# Fitting a nanobody to a strand of acylphosphatase

The surface this nanobody covers on bacterial acylphosphatase is an exposed beta strand, the loop that follows it, and parts of a neighbouring strand and helix. All structures and binding effects described here are computed predictions, not measurements.

Target sequence: MKSVRATVRIKGRVQGVNFRYFTQRTACQHGITGWVRNLPDGDVEALFEGTQSAVQAVIDWCRSGPAAAQVDELLIDWEDFRGEFDSFEVHR

Starting binder: EVQLVESGGGLVQPGGSLRLSCAASGRISIIYVMAWYRQAPGKGRELVAGIILDDSTEYADSVKGRFTISRDNAKNTLYLQMNSLRPEDTAVYYCAANSRVRDGFKLSDEGLYKYWGQGTLVTVSS

Predicted complex (target, then binder):
């Protein structure tokens, strides 16, 4: 079972729709650690660490996001696992 | 700063087989997507086969059933087993890779790949 790390940039109408809350909830459901934050340009950025299958599952969820969101694009940077985090945090 | 080096090309008779290898080296992050492309003389470069981190694969119709893409993640090496070779398979074969993808990507989009090898020539002639 391979552990991975991915940084995801989520573009669209994704701020002000509870995206970060539901990302945290989804990440916790899959045992994923890392963080999610709003960017000044209106995007959401997240970092996921976990098993390859779990990280992919959370990314799959990000394609739609919460019901109020409109996700236009995901940009995914795959990276080596570092074991950097103990939890999944919402950042400001 | 990933380097890709292809090997295994050569001259082969129709119906023969070759196995191409592509070794990735350098300061390597996870390589999410890898592919073999080919370019015949006077033609554009086209996808032959691609593979992503979960081992999902895609093949050009012209090579399905004859070619098999695979990779060895421990060695960061991509392979192309080419069986039942035909004269129309003659081309320079390129290895391509990236760690960054846009969701909804197509393996056939050359812009997907940041890293490219220099190519290895495969000649199929009687």
């Amino acid at each position: 079972m391979k552990s991975v790390r991915a940084t995801v940039r989520i573009k669209g109408r994704v701020q002000g729709v509870n995206f970060r809350y539901f990302t945290q909830r989804t990440a916790c459901q899959h045992g994923i650690t890392g963080w999610v934050r709003n960017l000044p340009d209106g995007d959401v950025e997240a970092l996921f660490e976990g098993t390859q299958s779990a990280v992919q599952a959370v990314i799959d969820w990000c394609r739609s996001g919460p019901a109020a969101a409109q996700v236009d694009e995901l940009l995914i940077d795959w990276e080596d696992f570092r074991g950097e985090f103990d939890s999944f945090e919402v950042h400001r | 700063e990933v380097q890709l080096v292809e090997s295994g090309g050569g001259l082969v008779q129709p119906g023969g087989s070759l196995r191409l290898s592509c070794a990735a080296s350098g300061r390597i992050s996870i390589i999410y997507v890898m592919a073999w492309y080919r370019q015949a003389p006077g033609k554009g470069r086209e996808l032959v086969a691609g593979i992503i981190l979960d081992d999902s694969t895609e093949y050009a119709d012209s090579v399905k059933g004859r070619f098999t893409i695979s990779r060895d993640n421990a060695k960061n090496t991509l392979y192309l087993q080419m069986n039942s070779l035909r004269p129309e398979d003659t081309a320079v074969y390129y290895c391509a890779a990236n760690s960054r993808v846009r969701d909804g990507f197509k393996l056939s989009d050359e812009g997907l790949y940041k890293y490219w090898g220099q190519g290895t020539l495969v000649t199929v002639s009687s």

Residues are numbered sequentially along each chain, not by an antibody scheme. Of the binder's three recognition loops, CDR3 pairs with the strand, CDR1 sits at its end, and CDR2 reaches the helix. Each round applies script-chosen swaps to the incumbent, the best design so far.

## The three loops at the interface

Q: In round 1, binder Ser29 grazes target Trp78, Glu79 and Asp80, while binder Leu53 rests against target Gln52 and bonds to it through the backbone. How would Ser29Gly/Leu53Ile change engagement with the target?

A: It greatly weakens predicted engagement, and the incumbent stays. No reliable bound arrangement emerges. Glycine may loosen CDR1, or isoleucine's branching may fit poorly in CDR2, but the effects cannot be separated.

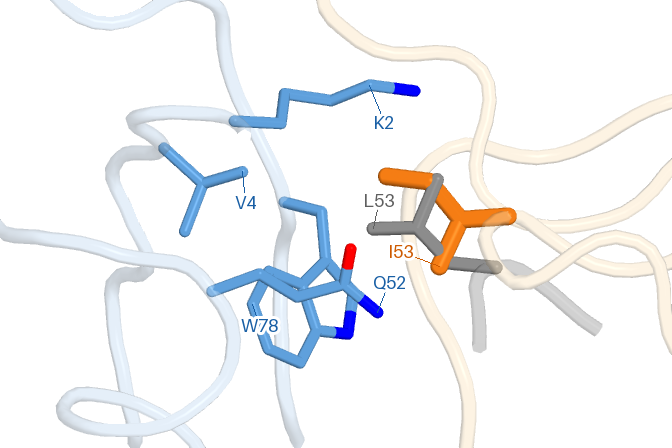
Leu53Ile near target Lys2, Val4, Gln52 and Trp78, with the old side chain gray, the new one orange and target residues blue. Here and below, any dashes link polar atoms that lie close in one sampled model; a bond that most other predictions lack is treated as absent in the text.

Q: In round 2, binder Val101 lies against target Ile76 and binder Asp103 against target Leu74, each pairing backbone to backbone. Asp103 also forms a salt bridge with target Arg63. Could you help me check whether Val101Phe/Asp103Val makes a better binder than the incumbent?

A: No, it is predicted to be a far poorer binder and is dropped. Its placement becomes uncertain. Valine cannot make the salt bridge, and bulky phenylalanine may disturb the strand pairing.

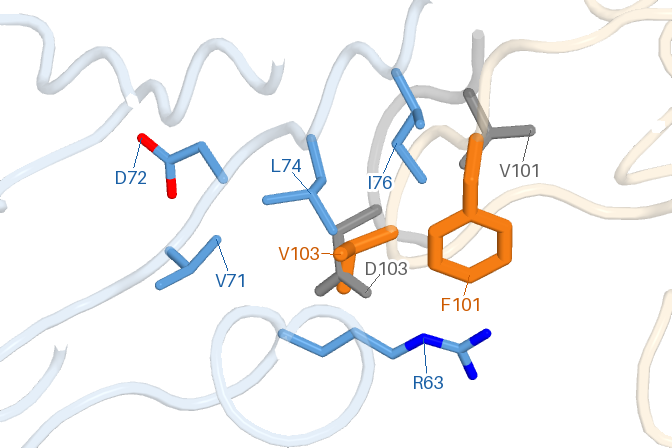
Asp103Val and Val101Phe, with the old binder laid onto the new pose, near target Arg63, Val71, Asp72, Leu74 and Ile76.

Q: In round 3, binder Ile28 brushes target Asp80. Binder Ile30 nestles against target Val4, Trp78 and Glu79, its backbone bonding to Asp80. Ile28Val/Ile30Thr: keep or toss, binding-wise?

A: Toss; predicted binding worsens. Both side chains shrink, but without a trustworthy model of the complex, the contacts cannot say which swap is responsible.

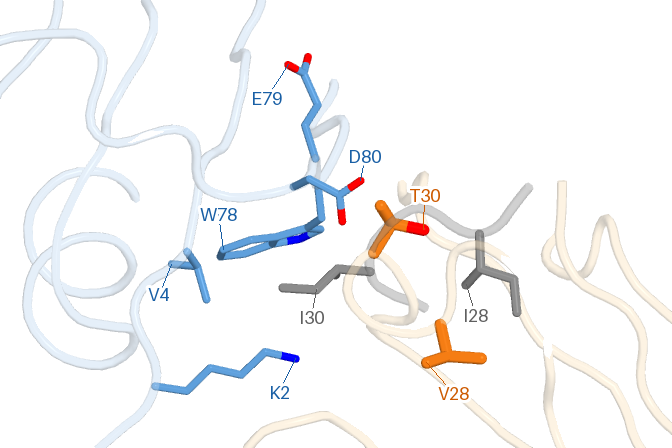
Ile30Thr and Ile28Val near target Lys2, Val4, Trp78, Glu79 and Asp80.

Q: In round 4, binder Ile30 still lies against target Val4, Trp78 and Glu79, and CDR3's Ser99 pairs its backbone with that of Trp78. Is binding with Ile30Thr/Ser99Asn increased, decreased or unchanged?

A: Increased, by a large predicted margin, and this design becomes the incumbent. Thr30 gives up the packing against Val4 and Trp78, lies against target Glu79 and Asp80, and adds a side-chain hydrogen bond to Asp80 alongside its backbone one. Asn99 keeps the strand pairing, packs against Trp78, and hydrogen-bonds to target Asp77 and the Trp78 backbone. Binder Ser29 now bonds to Asp80 too. Compact hydrogen-bond donors probably suit this acidic stretch, though neither swap can take sole credit.

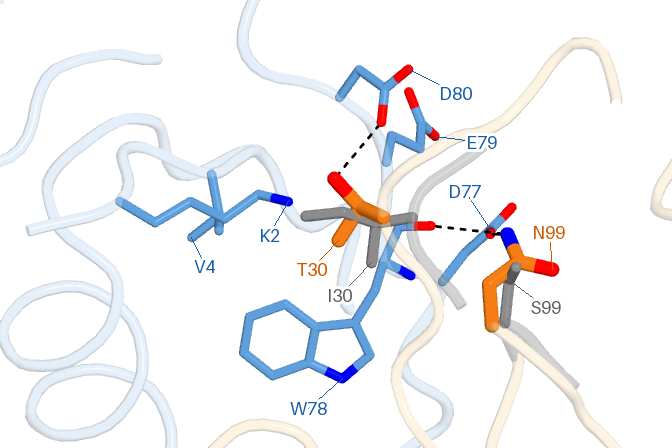
Ile30Thr and Ser99Asn near target Lys2, Val4 and Asp77 through Asp80.

## The rim of the interface

Q: In round 5, binder Ile31 in CDR1 and Asp55 in CDR2 have no lasting contact with the target. Does Ile31Leu/Asp55Gly undermine what the incumbent already does well?

A: No, it builds on it: predicted binding improves, and both swaps join Thr30 and Asn99 in the incumbent. Neither new residue touches the target steadily, but binder Thr30 gains a hydrogen bond to the backbone of target Glu79, and binder Tyr32 gains one to target Gln56. The effect may be indirect, through how the loops settle.

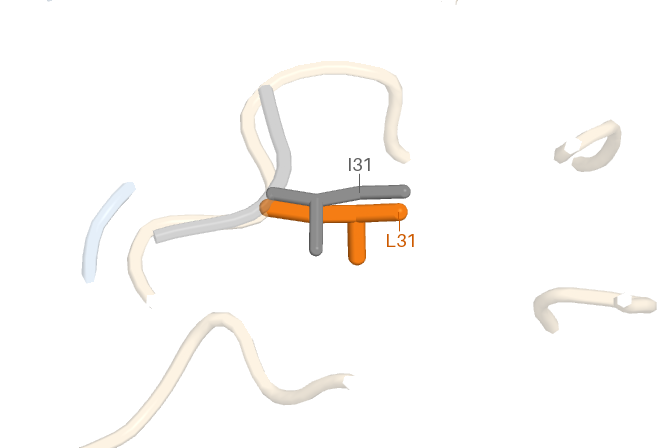
Ile31Leu, with no target residue close enough to be drawn.

## Along the strand and its acidic end

Q: In round 6, binder Ser29 hydrogen-bonds to target Asp80, while binder Asp103 pairs its charge with target Arg63 and lies against target Leu74. What is the binding consequence of Ser29Tyr/Asp103Glu?

A: Sharply reduced binding is predicted, so the incumbent stands. Tyr29 only skims target Trp78 and Asp80, without hydrogen bonds, although binder Thr30 picks up contact with Trp78. Glu103 retains the salt bridge and backbone pairing but loses the packing against Leu74. Either loss could matter, and conserving the charge does not rescue this pair.

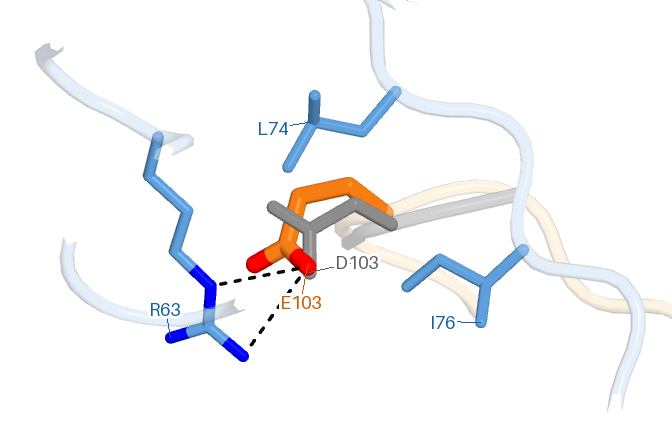
Asp103Glu near target Arg63, Leu74 and Ile76.

Q: In round 7, binder Thr30 hydrogen-bonds to target Asp80 and the Glu79 backbone, and binder Val101 sits against target Ile76. How would Thr30Asp/Val101Tyr change engagement?

A: It weakens predicted engagement severely, and neither swap is kept. The model finds no convincing placement. Aspartate is probably repelled by the acidic target residues, and tyrosine may be too large beside Ile76.

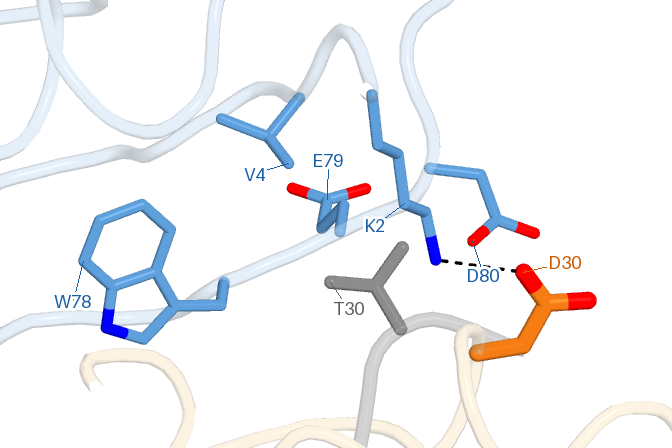
Thr30Asp near target Lys2, Val4, Trp78, Glu79 and Asp80.

Q: In round 8, binder Ile28 lightly touches target Trp78 and Asp80, and binder Ser29 bonds to Asp80 through backbone and side chain. I would welcome a second opinion: is the Ile28Val/Ser29Arg version a better binder than the incumbent?

A: No, it is computed to be much poorer and is set aside. Val28 just reaches Asp80, and Arg29 brushes target Asp77, Glu79 and Asp80 without a salt bridge or serine's hydrogen bonds. Binder Thr30 gains packing with Trp78, while binder Val101 loses its packing with target Ile76. Positive charge near these acids seems a poor substitute for a well-placed hydroxyl.

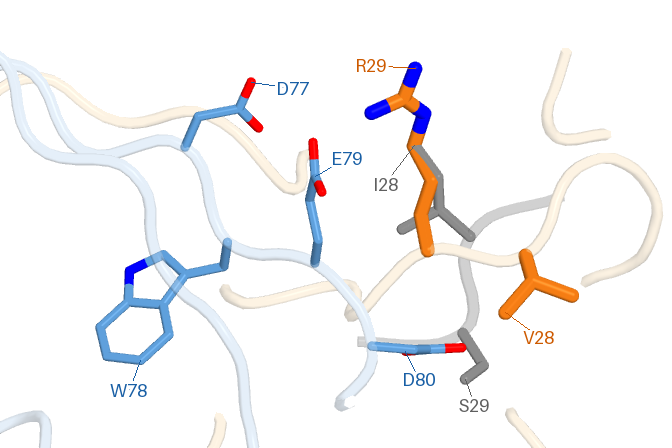
Ser29Arg and Ile28Val near target Asp77, Trp78, Glu79 and Asp80.

Q: In round 9, binder Tyr32 leans on target Trp78 and hydrogen-bonds to target Gln56, while binder Val101 pairs with target Ile76. Tyr32Ile/Val101Met: keep or toss?

A: Toss; modelled binding is far worse, with no dependable pose. Isoleucine has neither tyrosine's ring nor its hydroxyl, and methionine is longer than valine and less inclined to form a strand. Either change could unsettle the interface.

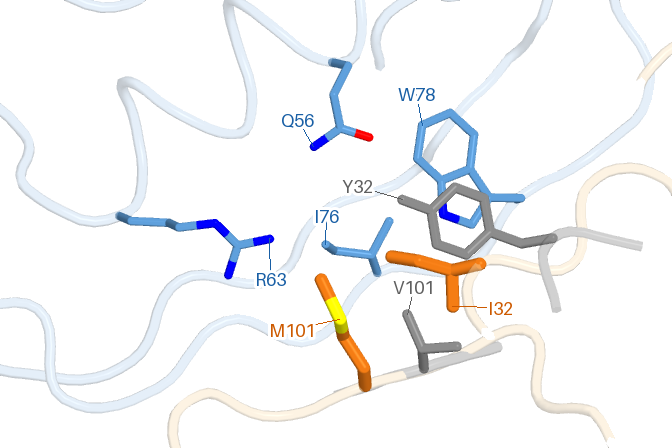
Val101Met and Tyr32Ile near target Gln56, Arg63, Ile76 and Trp78.

Q: In round 10, binder Ile28 grazes target Trp78 and Asp80, and binder Asn99 hydrogen-bonds to target Asp77 and the Trp78 backbone. Would you classify binding with Ile28Gly/Asn99Trp as increased, decreased or unchanged?

A: Decreased, steeply, in the prediction, so the incumbent remains. Gly28 makes only glancing contact. Trp99 keeps the backbone pairing and rests against Asp77, but asparagine's side-chain bonds vanish. Binder Ser29 also loses its bonds to Asp80, while binder Thr30 gains contact with Trp78. The added packing apparently cannot replace the polar network.

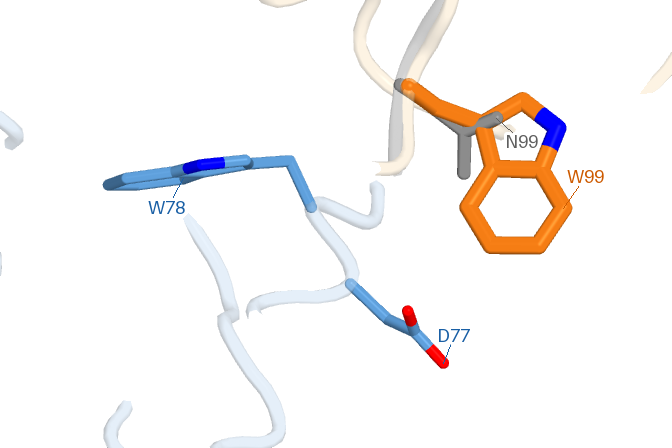
Asn99Trp near target Asp77 and Trp78.

Q: In round 11, binder Leu31 has no steady target contact, while binder Asn99 bonds to target Asp77 and Trp78. Does Leu31Ile/Asn99Ser, which restores the starting residues, undermine what the incumbent does well?

A: Yes, it badly undermines predicted binding and is rejected. Ser99 retains only the backbone pairing. The side-chain bonds from binder Ser29 to target Asp80 and from binder Tyr32 to target Gln56 disappear. Packing against target Leu75 passes from binder Arg102 to Arg100, and binder Thr30 meets Trp78. Serine may be too short to make asparagine's bonds, though the reversal at 31 could also contribute.

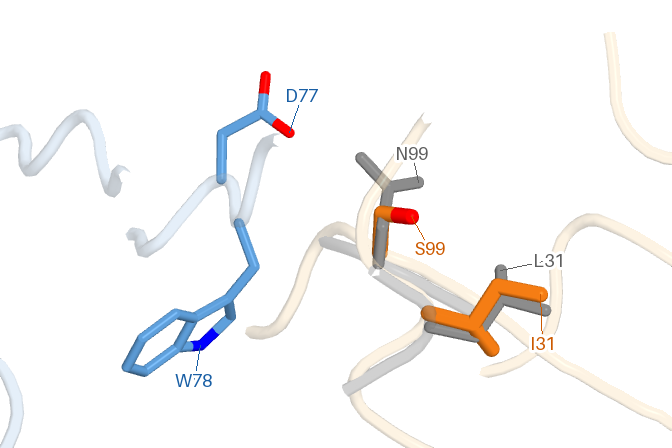
Asn99Ser and Leu31Ile near target Asp77 and Trp78.

## Around target Trp78 and the adjoining contacts

Q: In round 12, binder Ile28 skims target Trp78 and Asp80, and binder Tyr32 spans target Trp78 and Gln56. How would you summarise the binding consequence of Ile28Lys/Tyr32Ser?

A: Much reduced binding is expected, and the incumbent is retained. The binder cannot be placed with confidence. Serine probably cannot cover Trp78 or reach Gln56, and lysine's contribution is unclear.

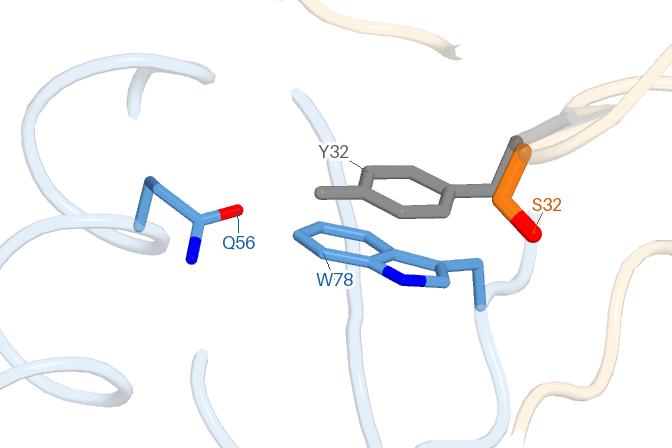
Tyr32Ser near target Gln56 and Trp78.

Q: In round 13, binder Arg27 in CDR1 has only marginal contact with target Asp80, while binder Asn99 bonds to target Asp77 and Trp78. How would Arg27Thr/Asn99Val change engagement?

A: It greatly weakens computed engagement, so both swaps are discarded. No clear binding mode remains. Valine's side chain cannot hydrogen-bond, and removing arginine may lessen attraction to this acidic surface.

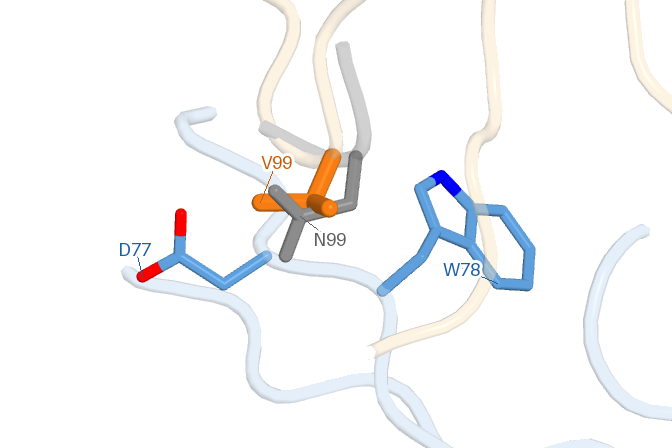
Asn99Val near target Asp77 and Trp78.

Q: In round 14, binder Tyr32 contacts target Trp78 and Gln56. Binder Arg102 in CDR3 lies along target Glu73 and Leu75, with a salt bridge to Glu73. Could you check whether Tyr32Phe/Arg102Lys binds better than the incumbent?

A: No, it is predicted to bind far more poorly and is not carried forward. Phe32 still rests on Trp78, and Lys102 preserves the packing and salt bridge. The evident loss is the hydrogen bond to Gln56, which suggests that tyrosine's hydroxyl matters, but the contacts do not fully explain so large a drop.

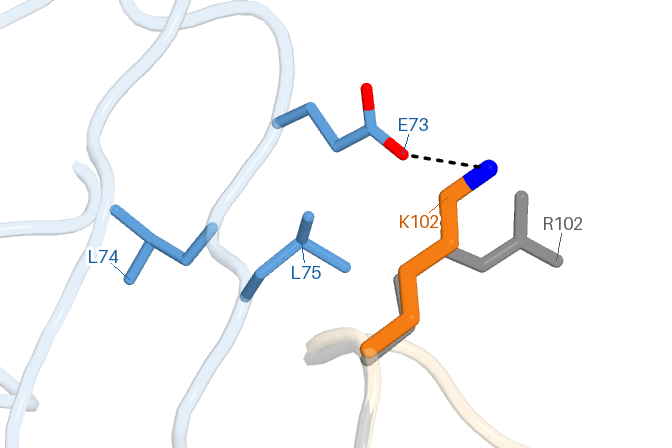
Arg102Lys near target Glu73, Leu74 and Leu75.

Q: In round 15, binder Leu53 lies against target Lys2 and Gln52, with a backbone bond to Gln52, and binder Asn99 bonds to target Asp77 and Trp78. Leu53Ile/Asn99Tyr: keep or toss?

A: Toss; predicted binding falls a long way, and the bound geometry is uncertain. Tyrosine is unlikely to reproduce asparagine's close-range bonds, and isoleucine may fit less well beside the helix.

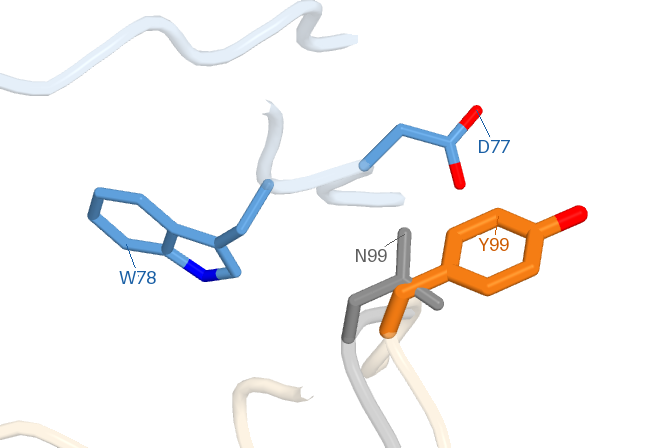
Asn99Tyr near target Asp77 and Trp78.

Q: In round 16, binder Ser29 hydrogen-bonds to target Asp80, and binder Asn99 to target Asp77 and Trp78. Is binding with Ser29Ile/Asn99Ser increased, decreased or unchanged?

A: Decreased, heavily, according to the prediction, and the incumbent holds. There is no credible pose to inspect, but removing the hydroxyl at 29 and the amide at 99 plausibly loosens both CDR1 and CDR3.

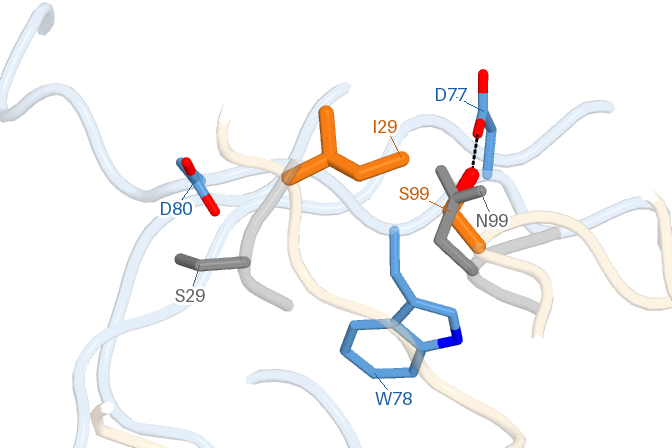
Asn99Ser and Ser29Ile near target Asp77, Trp78 and Asp80.

## The whole interface

The best design is the one from round 5, carrying Ile30Thr/Ile31Leu/Asp55Gly/Ser99Asn. It is predicted to bind far better than the starting nanobody, and its modelled interface is moderately confident.

Final binder: EVQLVESGGGLVQPGGSLRLSCAASGRISTLYVMAWYRQAPGKGRELVAGIILDGSTEYADSVKGRFTISRDNAKNTLYLQMNSLRPEDTAVYYCAANNRVRDGFKLSDEGLYKYWGQGTLVTVSS

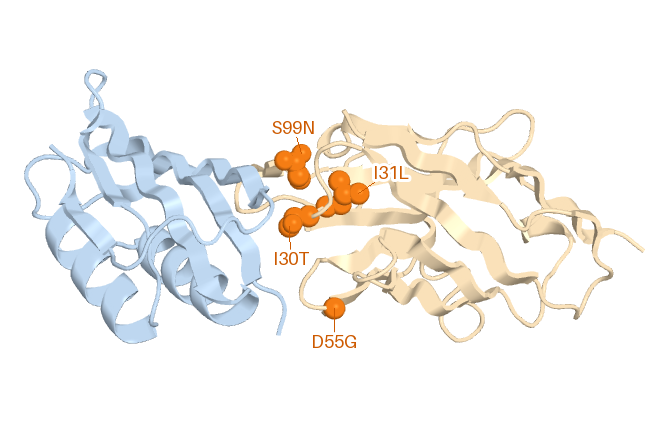
The whole final complex, with the target pale blue, the binder pale orange and side chains that differ from the start as orange spheres.

Every round changes two residues, so preferences at single positions are inferences.

The predictions favor a CDR3 that pairs its backbone with target Leu74, Ile76 and Trp78. Along it, they favor a small amide at binder position 99 to bond with target Asp77 and Trp78, and a compact valine at 101 against Ile76. Complementary charges complete the loop, with binder Arg102 facing target Glu73 and binder Asp103 facing target Arg63.

In CDR1, they favor small hydroxyl side chains, Ser29 and Thr30, around target Asp80, and Tyr32, which offers a ring to target Trp78 and a hydroxyl to target Gln56. Binder Leu53 supplies packing beside target Lys2 and Gln52, while binder Leu31 and Gly55, taken together, seem to help indirectly.

The predictions disfavor designs with larger side chains at binder positions 29 or 101, an acid at 30, or a replacement for Tyr32 or Asn99. Even conservative swaps at 53, 102 and 103 appear only in poorer designs. Overall, the modelled target prefers short, well-placed hydrogen-bonding groups to added bulk.